The target is a bacterial DUF2071 domain-containing protein, and the sequence here may be just one domain of it.

Target sequence: MLDQPDAIAAATRALLAAREKPDRWHVMHQRWEQLLFLHWRWDPEEIQRTLPTGLKVDTFDGSAWLAVVPFFMRGIRPRFFPSLPRISNFLEMNVRTYVRDEQGRHGVWFYSLDCNLPLAVWTARTFFHLPYQHAGMSSTHTDDGVHYTSQREGTDASDTFRYLLEPPHGHAEPGTLEFFLLERYLLFASSPRGLLCGQVHHAPYPMAKAKVESWEATPLTLAGFKHPQRPPDHIIGSPGVNVRIYPLTA

Its binding site is largely hydrophobic, made up of exposed loops, a short piece of strand and a helical patch rich in aromatic side chains. The binder is a helical miniprotein of 87 residues.

Starting binder sequence: MLENFSLKERLIIAAIPAQLKVLMNSNGNDPKSVHKKVRSIYQLLALVVKGNLGEAEELLEEVLEQIEEDEEEDEEEERERERERER

Folding the sequences together gives this model.
């Protein structure tokens, strides 16, 4: 307990350092839009047991955190690829937690990234070692907000999210829960050759309150967690950011 | 029934594995070398697809022009983000 303020300060410094634009060239451009971040507090020991060797669970307020994050992928293309709208825009819903490695780098561990474009699934698995899954997905936008539907291939359950983002109100302040949950610029992936670290660069998320009419925690169960049987402990949205992706490193 | 892809679109899709391999194997320090390898991939595929040097050359130039346009758009978006951060 004596170390918790020092641990938050150390995590905050590491997250701020990872936010800076890398002195490397990027390999891919993406735009992430209309994100809904649904978070549940979780037992840190349970999360730790799911992590590969070399990763430790990150905690805030004594809890680990699990997220379900539906959003819209727009304009995805590797550097030096021509634009091809029919394969550059798709839906994605990820399930993730927050971790640090032995070097003190803080980032994201993905349990799954559901996506409705099979080419993107194959590409991400092959070249980025990320656990993409094919899902049937659709969305509609109305004056009432976003109606977002996803069904993982091979399952019977469809997940529906209905949400409306209010105008953005600011950015997460360093040291807060929102900063801890959102301002993550590193990700980790297991490859046959060991643990890899990926880096992204984007502006801080413009945060928006989300009016959520319906949500689902079923994606957590597909990742092997019990259904929480309660609403998310934290909800926030974002209209989005433009993102540069950098090569994976050890 | 899936939508039919044009010949240009099929060329781009067919190039994805080779082009990604070039990008992922790059150390990131020589963009000219990466661009040259990417051009070579499209030259070979266009010739295979068209079977005719003139037609392959035309298809290649269409794809390369689109690549240049997209890189220019990415650079413009980067400059706009930098201006917004400075406000």
């Amino acid at each position: 307990m004596l170390d918790q303020p020092d641990a938050i300060a150390a995590a905050t410094r590491a997250l701020l350092a990872a936010r800076e634009k890398p002195d490397r060239w990027h390999v891919m451009h993406q735009r992430w839009e209309q994100l809904l971040f649904l978070h549940w507090r979780w037992d840190p020991e349970e999360i730790q047991r799911t992590l590969p060797t070399g990763l430790k669970v990150d905690t805030f307020d004594g809890s680990a955190w699990l997220a379900v994050v539906p959003f819209f992928m727009r304009g995805i293309r590797p550097r030096f690829f021509p634009s091809l709208p029919r394969i550059s825009n798709f839906l994605e819903m990820n399930v993730r937690t927050y971790v640090r490695d032995e070097q003190g780098r803080h980032g994201v561990w993905f349990y799954s990234l559901d996506c409705n474009l099979p080419l993107a699934v194959w590409t991400a698995r092959t070249f980025f070692h990320l656990p993409y899954q094919h899902a049937g997905m659709s969305s509609t936008h109305t004056d009432d907000g976003v109606h977002y539907t996803s069904q993982r291939e091979g399952t019977d359950a469809s997940d529906t999210f209905r949400y409306l983002l209010e105008p953005p109100h600011g950015h997460a302040e360093p040291g807060t829960l929102e900063f801890f949950l959102l301002e993550r610029y590193l990700l980790f992936a297991s490859s046959p050759r060991g643990l890899l670290c990926g880096q992204v660069h984007h502006a801080p998320y413009p945060m928006a309150k989300a009016k959520v009419e319906s949500w689902e925690a079923t994606p957590l169960t597909l990742a092997g967690f019990k259904h929480p049987q309660r609403p998310p402990d934290h909800i926030i949205g974002s209209p989005g950011v433009n993102v540069r992706i950098y090569p994976l490193t050890a | 029934m899936l939508e039919n892809f044009s010949l240009k679109e099929r060329l781009i899709i067919a190039a994805i594995p080779a082009q990604l391999k070039v990008l992922m194997n790059s150390n990131g320090n020589d963009p000219k070398s990466v661009h040259k390898k990417v051009r070579s991939i499209y030259q070979l595929l266009a010739l295979v697809v068209k079977g005719n040097l003139g037609e392959a050359e035309e298809l290649l130039e269409e794809v390369l022009e689109q690549i240049e346009e997209d890189e220019e758009e990415d650079e413009e978006e980067e400059r706009e983000r930098e201006r917004e951060r400075e406000r």

At the outset, the binder's first helix lies against the target's loop from P78 to I87 and reaches its helical residues W122, F127 and F128, while the second helix meets the target's W25 and F80. Every structure and binding outcome here is predicted by computation, and none has been measured. Each trial mutates the best binder so far, called the parent sequence, and is judged against it.

What comes of F5→Y + V38→I, in the binder's opening loop and second helix? The variant is superior by the score and becomes the parent sequence. V38 only grazed the target's F80, whereas the longer isoleucine rests against it, plausibly filling a gap. Y5 loses the hold that phenylalanine had on the target's R86, and the binder's E9 leaves the target's L84. The isoleucine is the likelier contributor, though it is not tested alone.

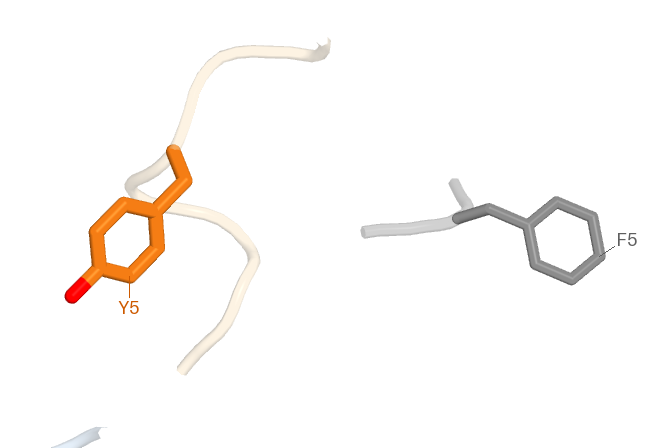
F5→Y with the old binder laid onto the new pose, the old side chain gray and the new one orange; target residues, blue in close-ups, are too distant to appear here. The close-ups each come from a single predicted structure, whose polar contacts are dashed; the text counts only contacts that most of the models share.

How does the first helix take I12→M + L23→N? This design is expected to be a stronger binder, and both mutations are kept. M12 stays on the target's L84 but gives up I87. L23 lay against the target's W25, V27, R79 and F80, while asparagine keeps V27 and hydrogen-bonds to the backbone of V27 and R79. The binder's N27 also gains a bond to the target's W25 backbone. A small amide may suit position 23 because it can satisfy exposed backbone groups that leucine can only cover.

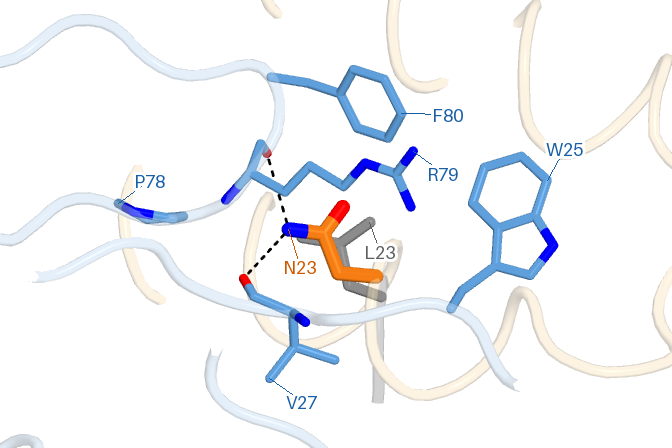
L23→N beside the target's W25, V27, P78, R79 and F80.

What does I16→F do by itself, midway along the first helix? It is inferior by the score and is dropped. Isoleucine touched only the target's F81, and the ring adds M28, R77, P78 and I87. However, the binder's N27 loses its packing and hydrogen bond with the target's W25, so fitting the ring into this parent sequence may carry a cost further along the helix.

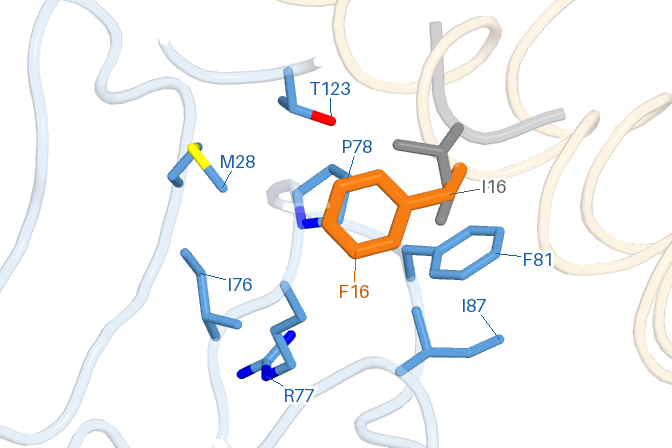
I16→F among the target's M28, R77, P78, F81 and I87.

And S26→A, toward the end of that helix? A stronger binder is expected, so alanine joins the parent sequence. Both side chains sit against the target's W25, but now the binder's V34 and I38 reach that tryptophan too. Alanine favors helices and has no hydroxyl to bury, which may let both helices settle around the ring.

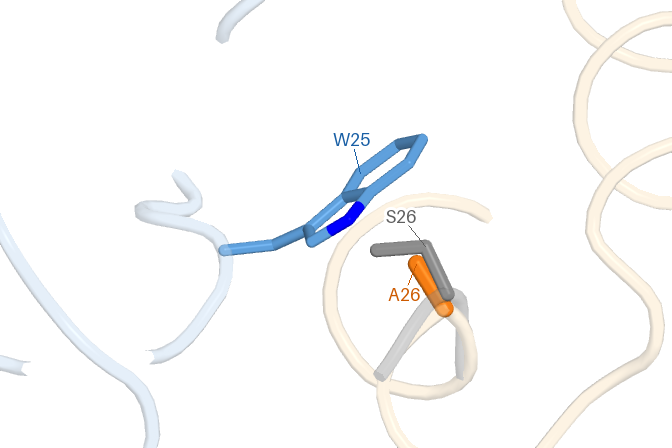
S26→A next to the target's W25.

Where does P17→A + L20→M + A26→D + N27→A lead? The combination is inferior by the score and is set aside. M20 adds the target's V27 and F128, but A17 loses F127, D26 slips off W25, and A27 cannot make asparagine's bond to the W25 backbone. The binder's N4, Y5 and E9 also lose interactions with the target's R86. A negative charge beside tryptophan is one suspect among several.

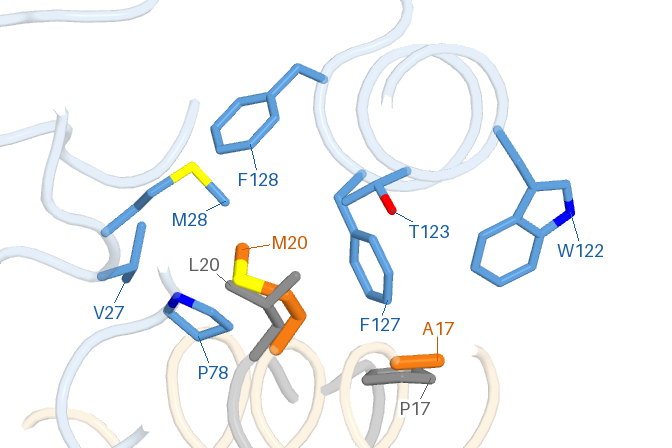
L20→M and P17→A near the target's V27, M28, P78, W122, F127 and F128.

Is Q19→M + L20→I, in the first helix, a gain or a loss? It is expected to be a weaker binder and is not kept. M19 adds the target's F80 to the P78 and F81 that glutamine touched, while I20 retains P78 and F127 but loses M28. The pose shifts, and the binder's N23 trades its bond to the target's V27 backbone for one to W25. Either mutation could be behind the movement.

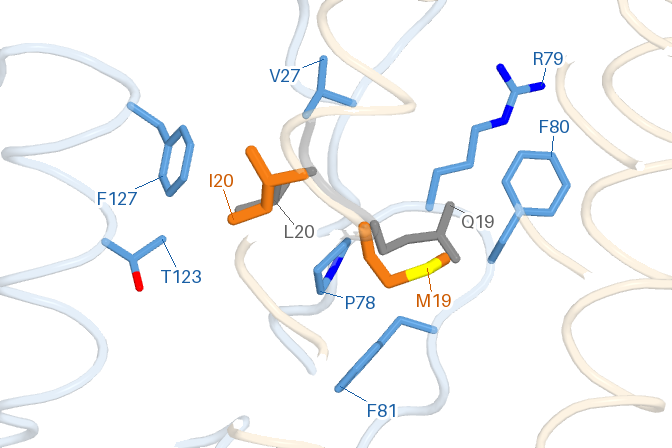
L20→I and Q19→M with the target's P78, F80, F81 and F127.

What about the pairing I16→F + L20→I? By the score it is inferior, and the parent sequence stands. F16 spreads from the target's F81 onto R77, P78 and I87, and I20 keeps all of leucine's partners. The binder's H35 comes away from the target's W25, another hint that the ring at 16 disturbs that end of the site.

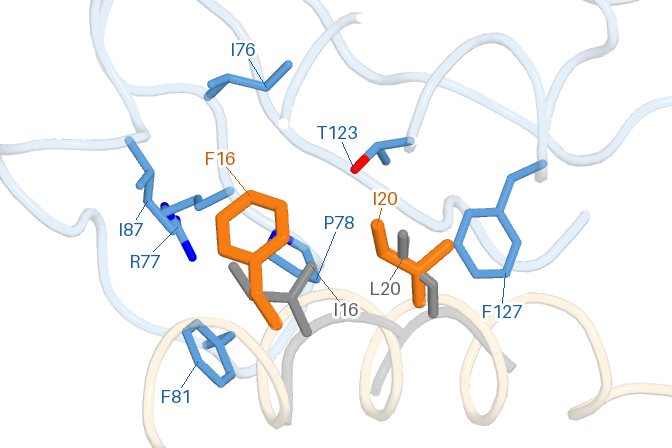
I16→F and L20→I near the target's R77, P78, F81, I87 and F127.

How does M1→L + I16→F fare? This variant is expected to be a weaker binder and is discarded. At the binder's N-terminus, L1 holds the target's P118 but loses L119. F16 again reaches widely, yet the binder's N27 lets go of the target's R24 and the W25 backbone, and N4 loses its bond to R86. As with I16→F alone, local packing comes with losses elsewhere.

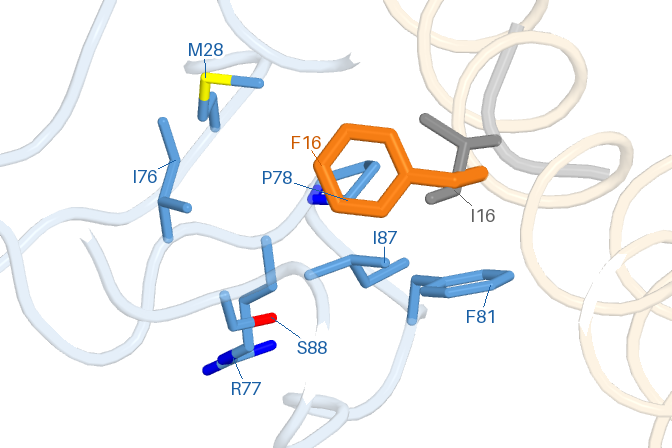
I16→F against the target's M28, I76, R77, P78, F81 and I87.

What follows from Y5→M + E9→L + A26→P + L45→V? It is far inferior by the score and is rejected. No reliable pose emerges, so only the old contacts can guide us. In the parent sequence, Y5 rests on the target's R86 and I87, E9 forms a salt bridge with R86, A26 meets W25, and L45 covers F81 and P82. Removing the charge pair and putting proline late in a helix could each do harm, but their effects cannot be separated.

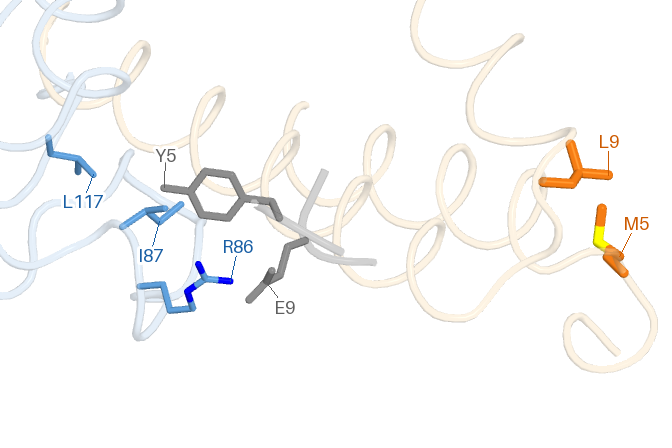
Y5→M and E9→L laid onto the earlier design's pose, by the target's R86, I87 and L117.

Suppose the first helix receives A14→E + Q19→M + K21→R + N23→L? A much weaker binder is expected, and none of these is carried forward. Position 14 has no lasting contact either way, M19 adds the target's F80, and R21 stays on F127. L23 packs against the target's V27, R79 and F80 but cannot make asparagine's backbone bonds, and the binder's N27 loses the target's R24 and W25. Those losses may matter most, although E14 cannot be cleared.

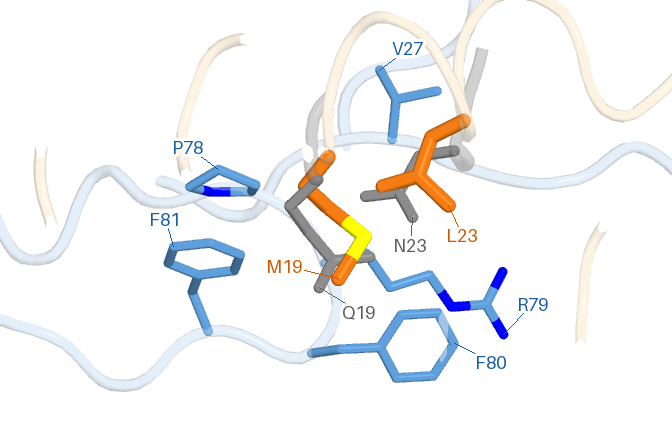
N23→L and Q19→M beside the target's V27, P78, R79, F80 and F81.

What is the effect of I13→H + L20→I in the same helix? The score rates it far inferior, so the parent sequence stays, and the variant has no dependable pose. I13 had been packed against the target's I87 and L119, nonpolar neighbors with little to offer a polar imidazole. Since other variants with I20 do find a pose, histidine is the more probable cause.

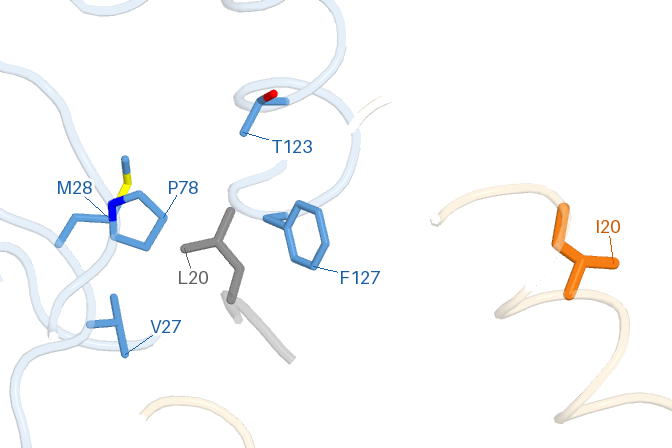
L20→I laid onto the earlier design's pose, near the target's M28, P78 and F127.

How does I16→F + P17→L + L20→I + H35→F turn out, across the first two helices? It is superior by the score, and the whole set enters the parent sequence. F16 contacts the target's R77, P78, F81, L84 and I87, while I20 keeps M28, P78 and F127. L17 holds the target's W122 without F127, and F35 takes over from histidine on W25, though the binder's I38 leaves that ring.

I16→F + L20→I alone was inferior on the same parent sequence, so the difference lies in P17→L, H35→F or both. Removing a proline may relax the helix around F16, and phenylalanine may be a better partner for tryptophan.

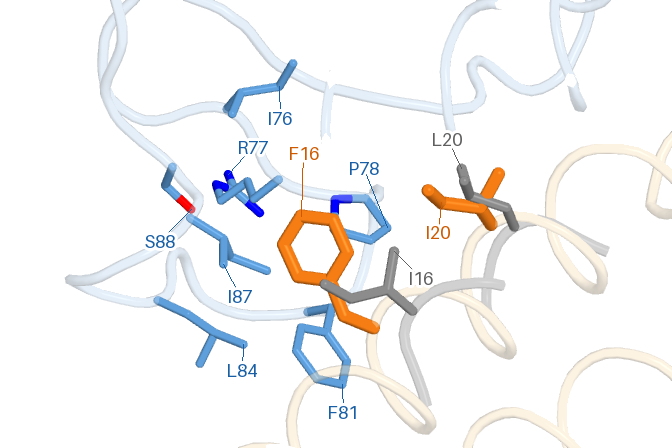
I16→F and L20→I with the target's R77, P78, F81, L84 and I87.

What happens with F16→L + K21→M in the first helix? The pair is expected to be a far weaker binder and is dropped, with no trustworthy pose to inspect. It removes the ring spanning the target's R77 to I87 loop and the lysine lying on its F127. This parent sequence may depend on the ring's bulk, the positive charge, or both.

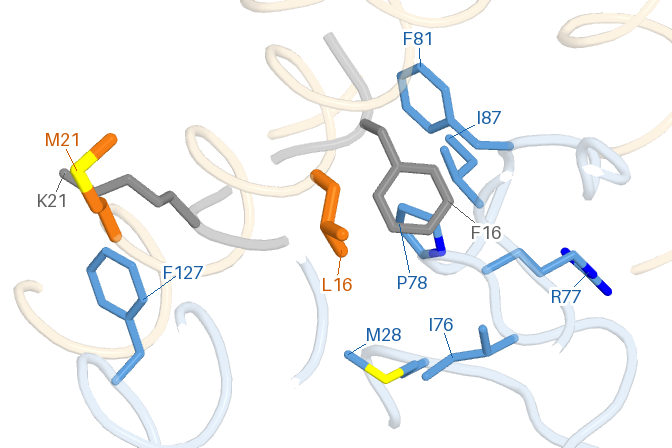
F16→L and K21→M near the target's R77, P78, F81, I87 and F127.

And what of Q19→M + K21→R + Y42→Q? This one is expected to be a stronger binder and becomes the parent sequence. M19 adds the target's F80 to P78 and F81, and R21 remains on F127. In the second helix, Q42 hydrogen-bonds to the target's F80 backbone, where tyrosine had no stable contact. The binder's N23 switches a bond from the target's V27 to W25, and I38 regains W25 as N27 leaves it. M19 and R21 also appeared in a far inferior variant, so their value seems to depend on their company.

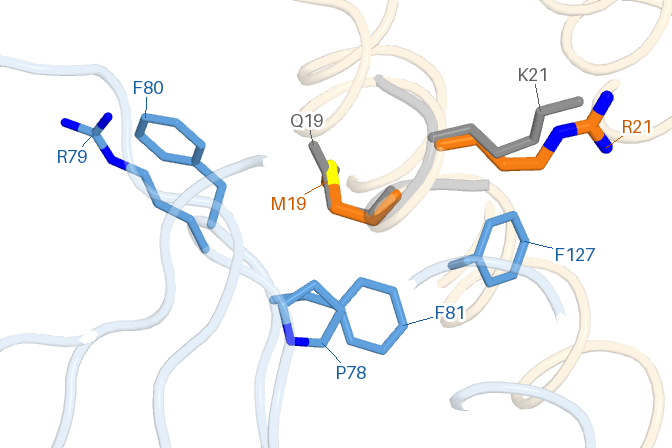
Q19→M and K21→R beside the target's P78, F80, F81 and F127.

What does M1→L + N4→G + L45→Y bring? It is about level by the score, and the parent sequence is retained. L1 touches the target's P118, L119 and W122 just as methionine did. G4 preserves the bond to the target's R86, which uses the binder's backbone and so needs no side chain. In the second helix, Y45 adds the target's L84 to F81 and P82 without evident benefit.

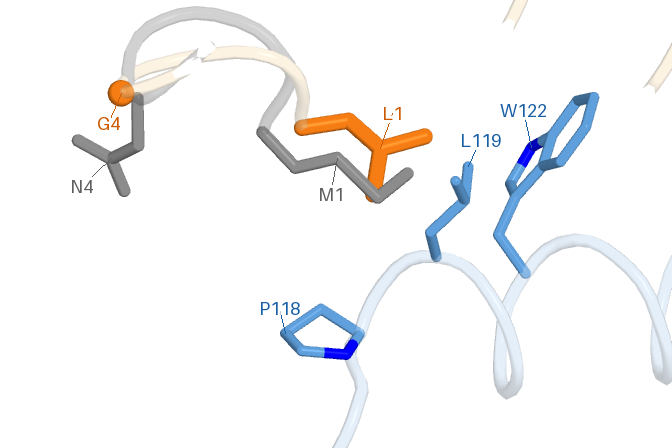
M1→L and N4→G near the target's P118, L119 and W122.

How does M1→L + L45→Y do with N4 left in place? It is expected to be about as strong a binder as the parent sequence, which again stays. L1 and Y45 make the same contacts as in the previous trial, and the matching outcomes suggest that the side chain at binder position 4 matters little.

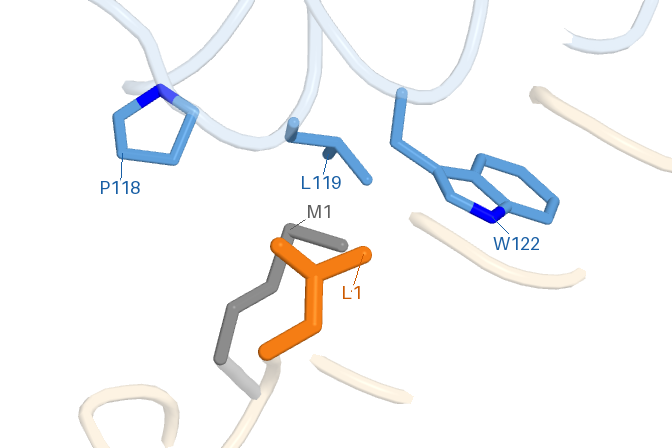
M1→L against the target's P118, L119 and W122.

What results from Y5→D + I20→Y + N23→M? The variant is inferior by the score and is not adopted. D5 loses the target's R86 and I87, despite a charge that might attract arginine. Y20 leaves the target's P78 and gains T123 and F128, and M23 replaces hydrogen bonds with packing. The binder's M1 also detaches from the target's helical patch. Any of the three mutations could be responsible.

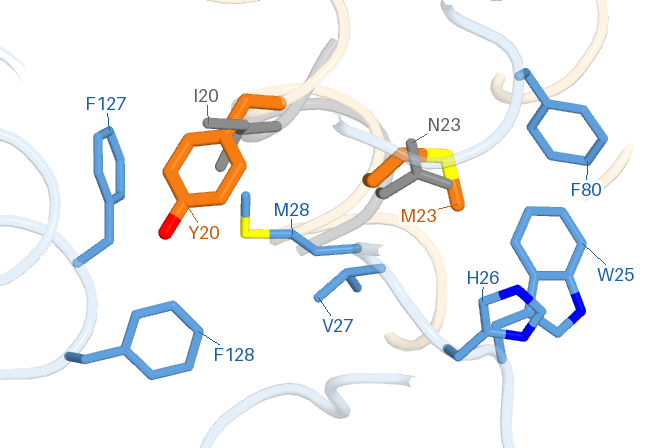
N23→M and I20→Y among the target's W25, V27, M28, F80, F127 and F128.

The best design overall is the one produced by Q19→M + K21→R + Y42→Q. It is far superior to the starting binder by the score, and its interface is predicted with confidence.

Final binder sequence: MLENYSLKERLMIAAFLAMIRVNMNANGNDPKSVFKKIRSIQQLLALVVKGNLGEAEELLEEVLEQIEEDEEEDEEEERERERERER

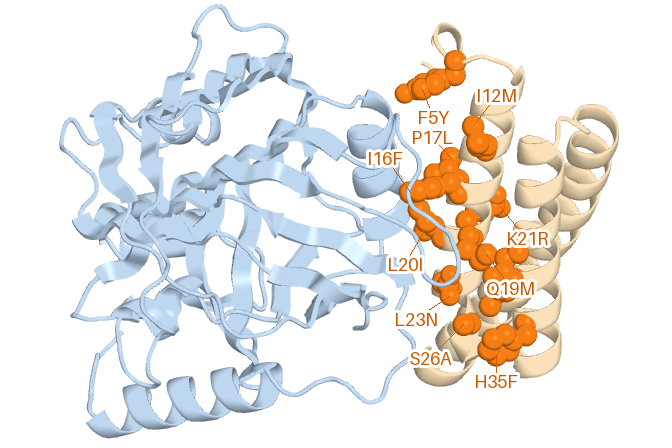
The final complex, with the target pale blue, the binder pale orange and side chains that differ from the start as orange spheres.

What does this target want from a binder? The predictions favor a first helix with a nonpolar face: I13 against the target's I87 and L119, L17 on W122, M19 on P78, F80 and F81, and I20 between M28 and F127. They favor phenylalanine at binder position 16 only in context, having accepted it when L17 and F35 came with it. Around the target's W25 and F80, they favor a small A26 and hydrophobic F35 and I38, with L45 covering F81 and P82.

The favored polar residues each have a clear partner: the binder's N23 bonds to the target's W25 and R79 backbone, Q42 to the F80 backbone, and E9 pairs with R86, while the long, basic R21 lies on F127. The predictions lean against histidine at binder position 13, a hydrophobic side chain at 23, aspartate or proline at 26, and removing E9 or exchanging F16 and the charge at 21 for aliphatic groups, though each was tested alongside other mutations. Above all, they favor added packing only when the rest of the binder stays well seated.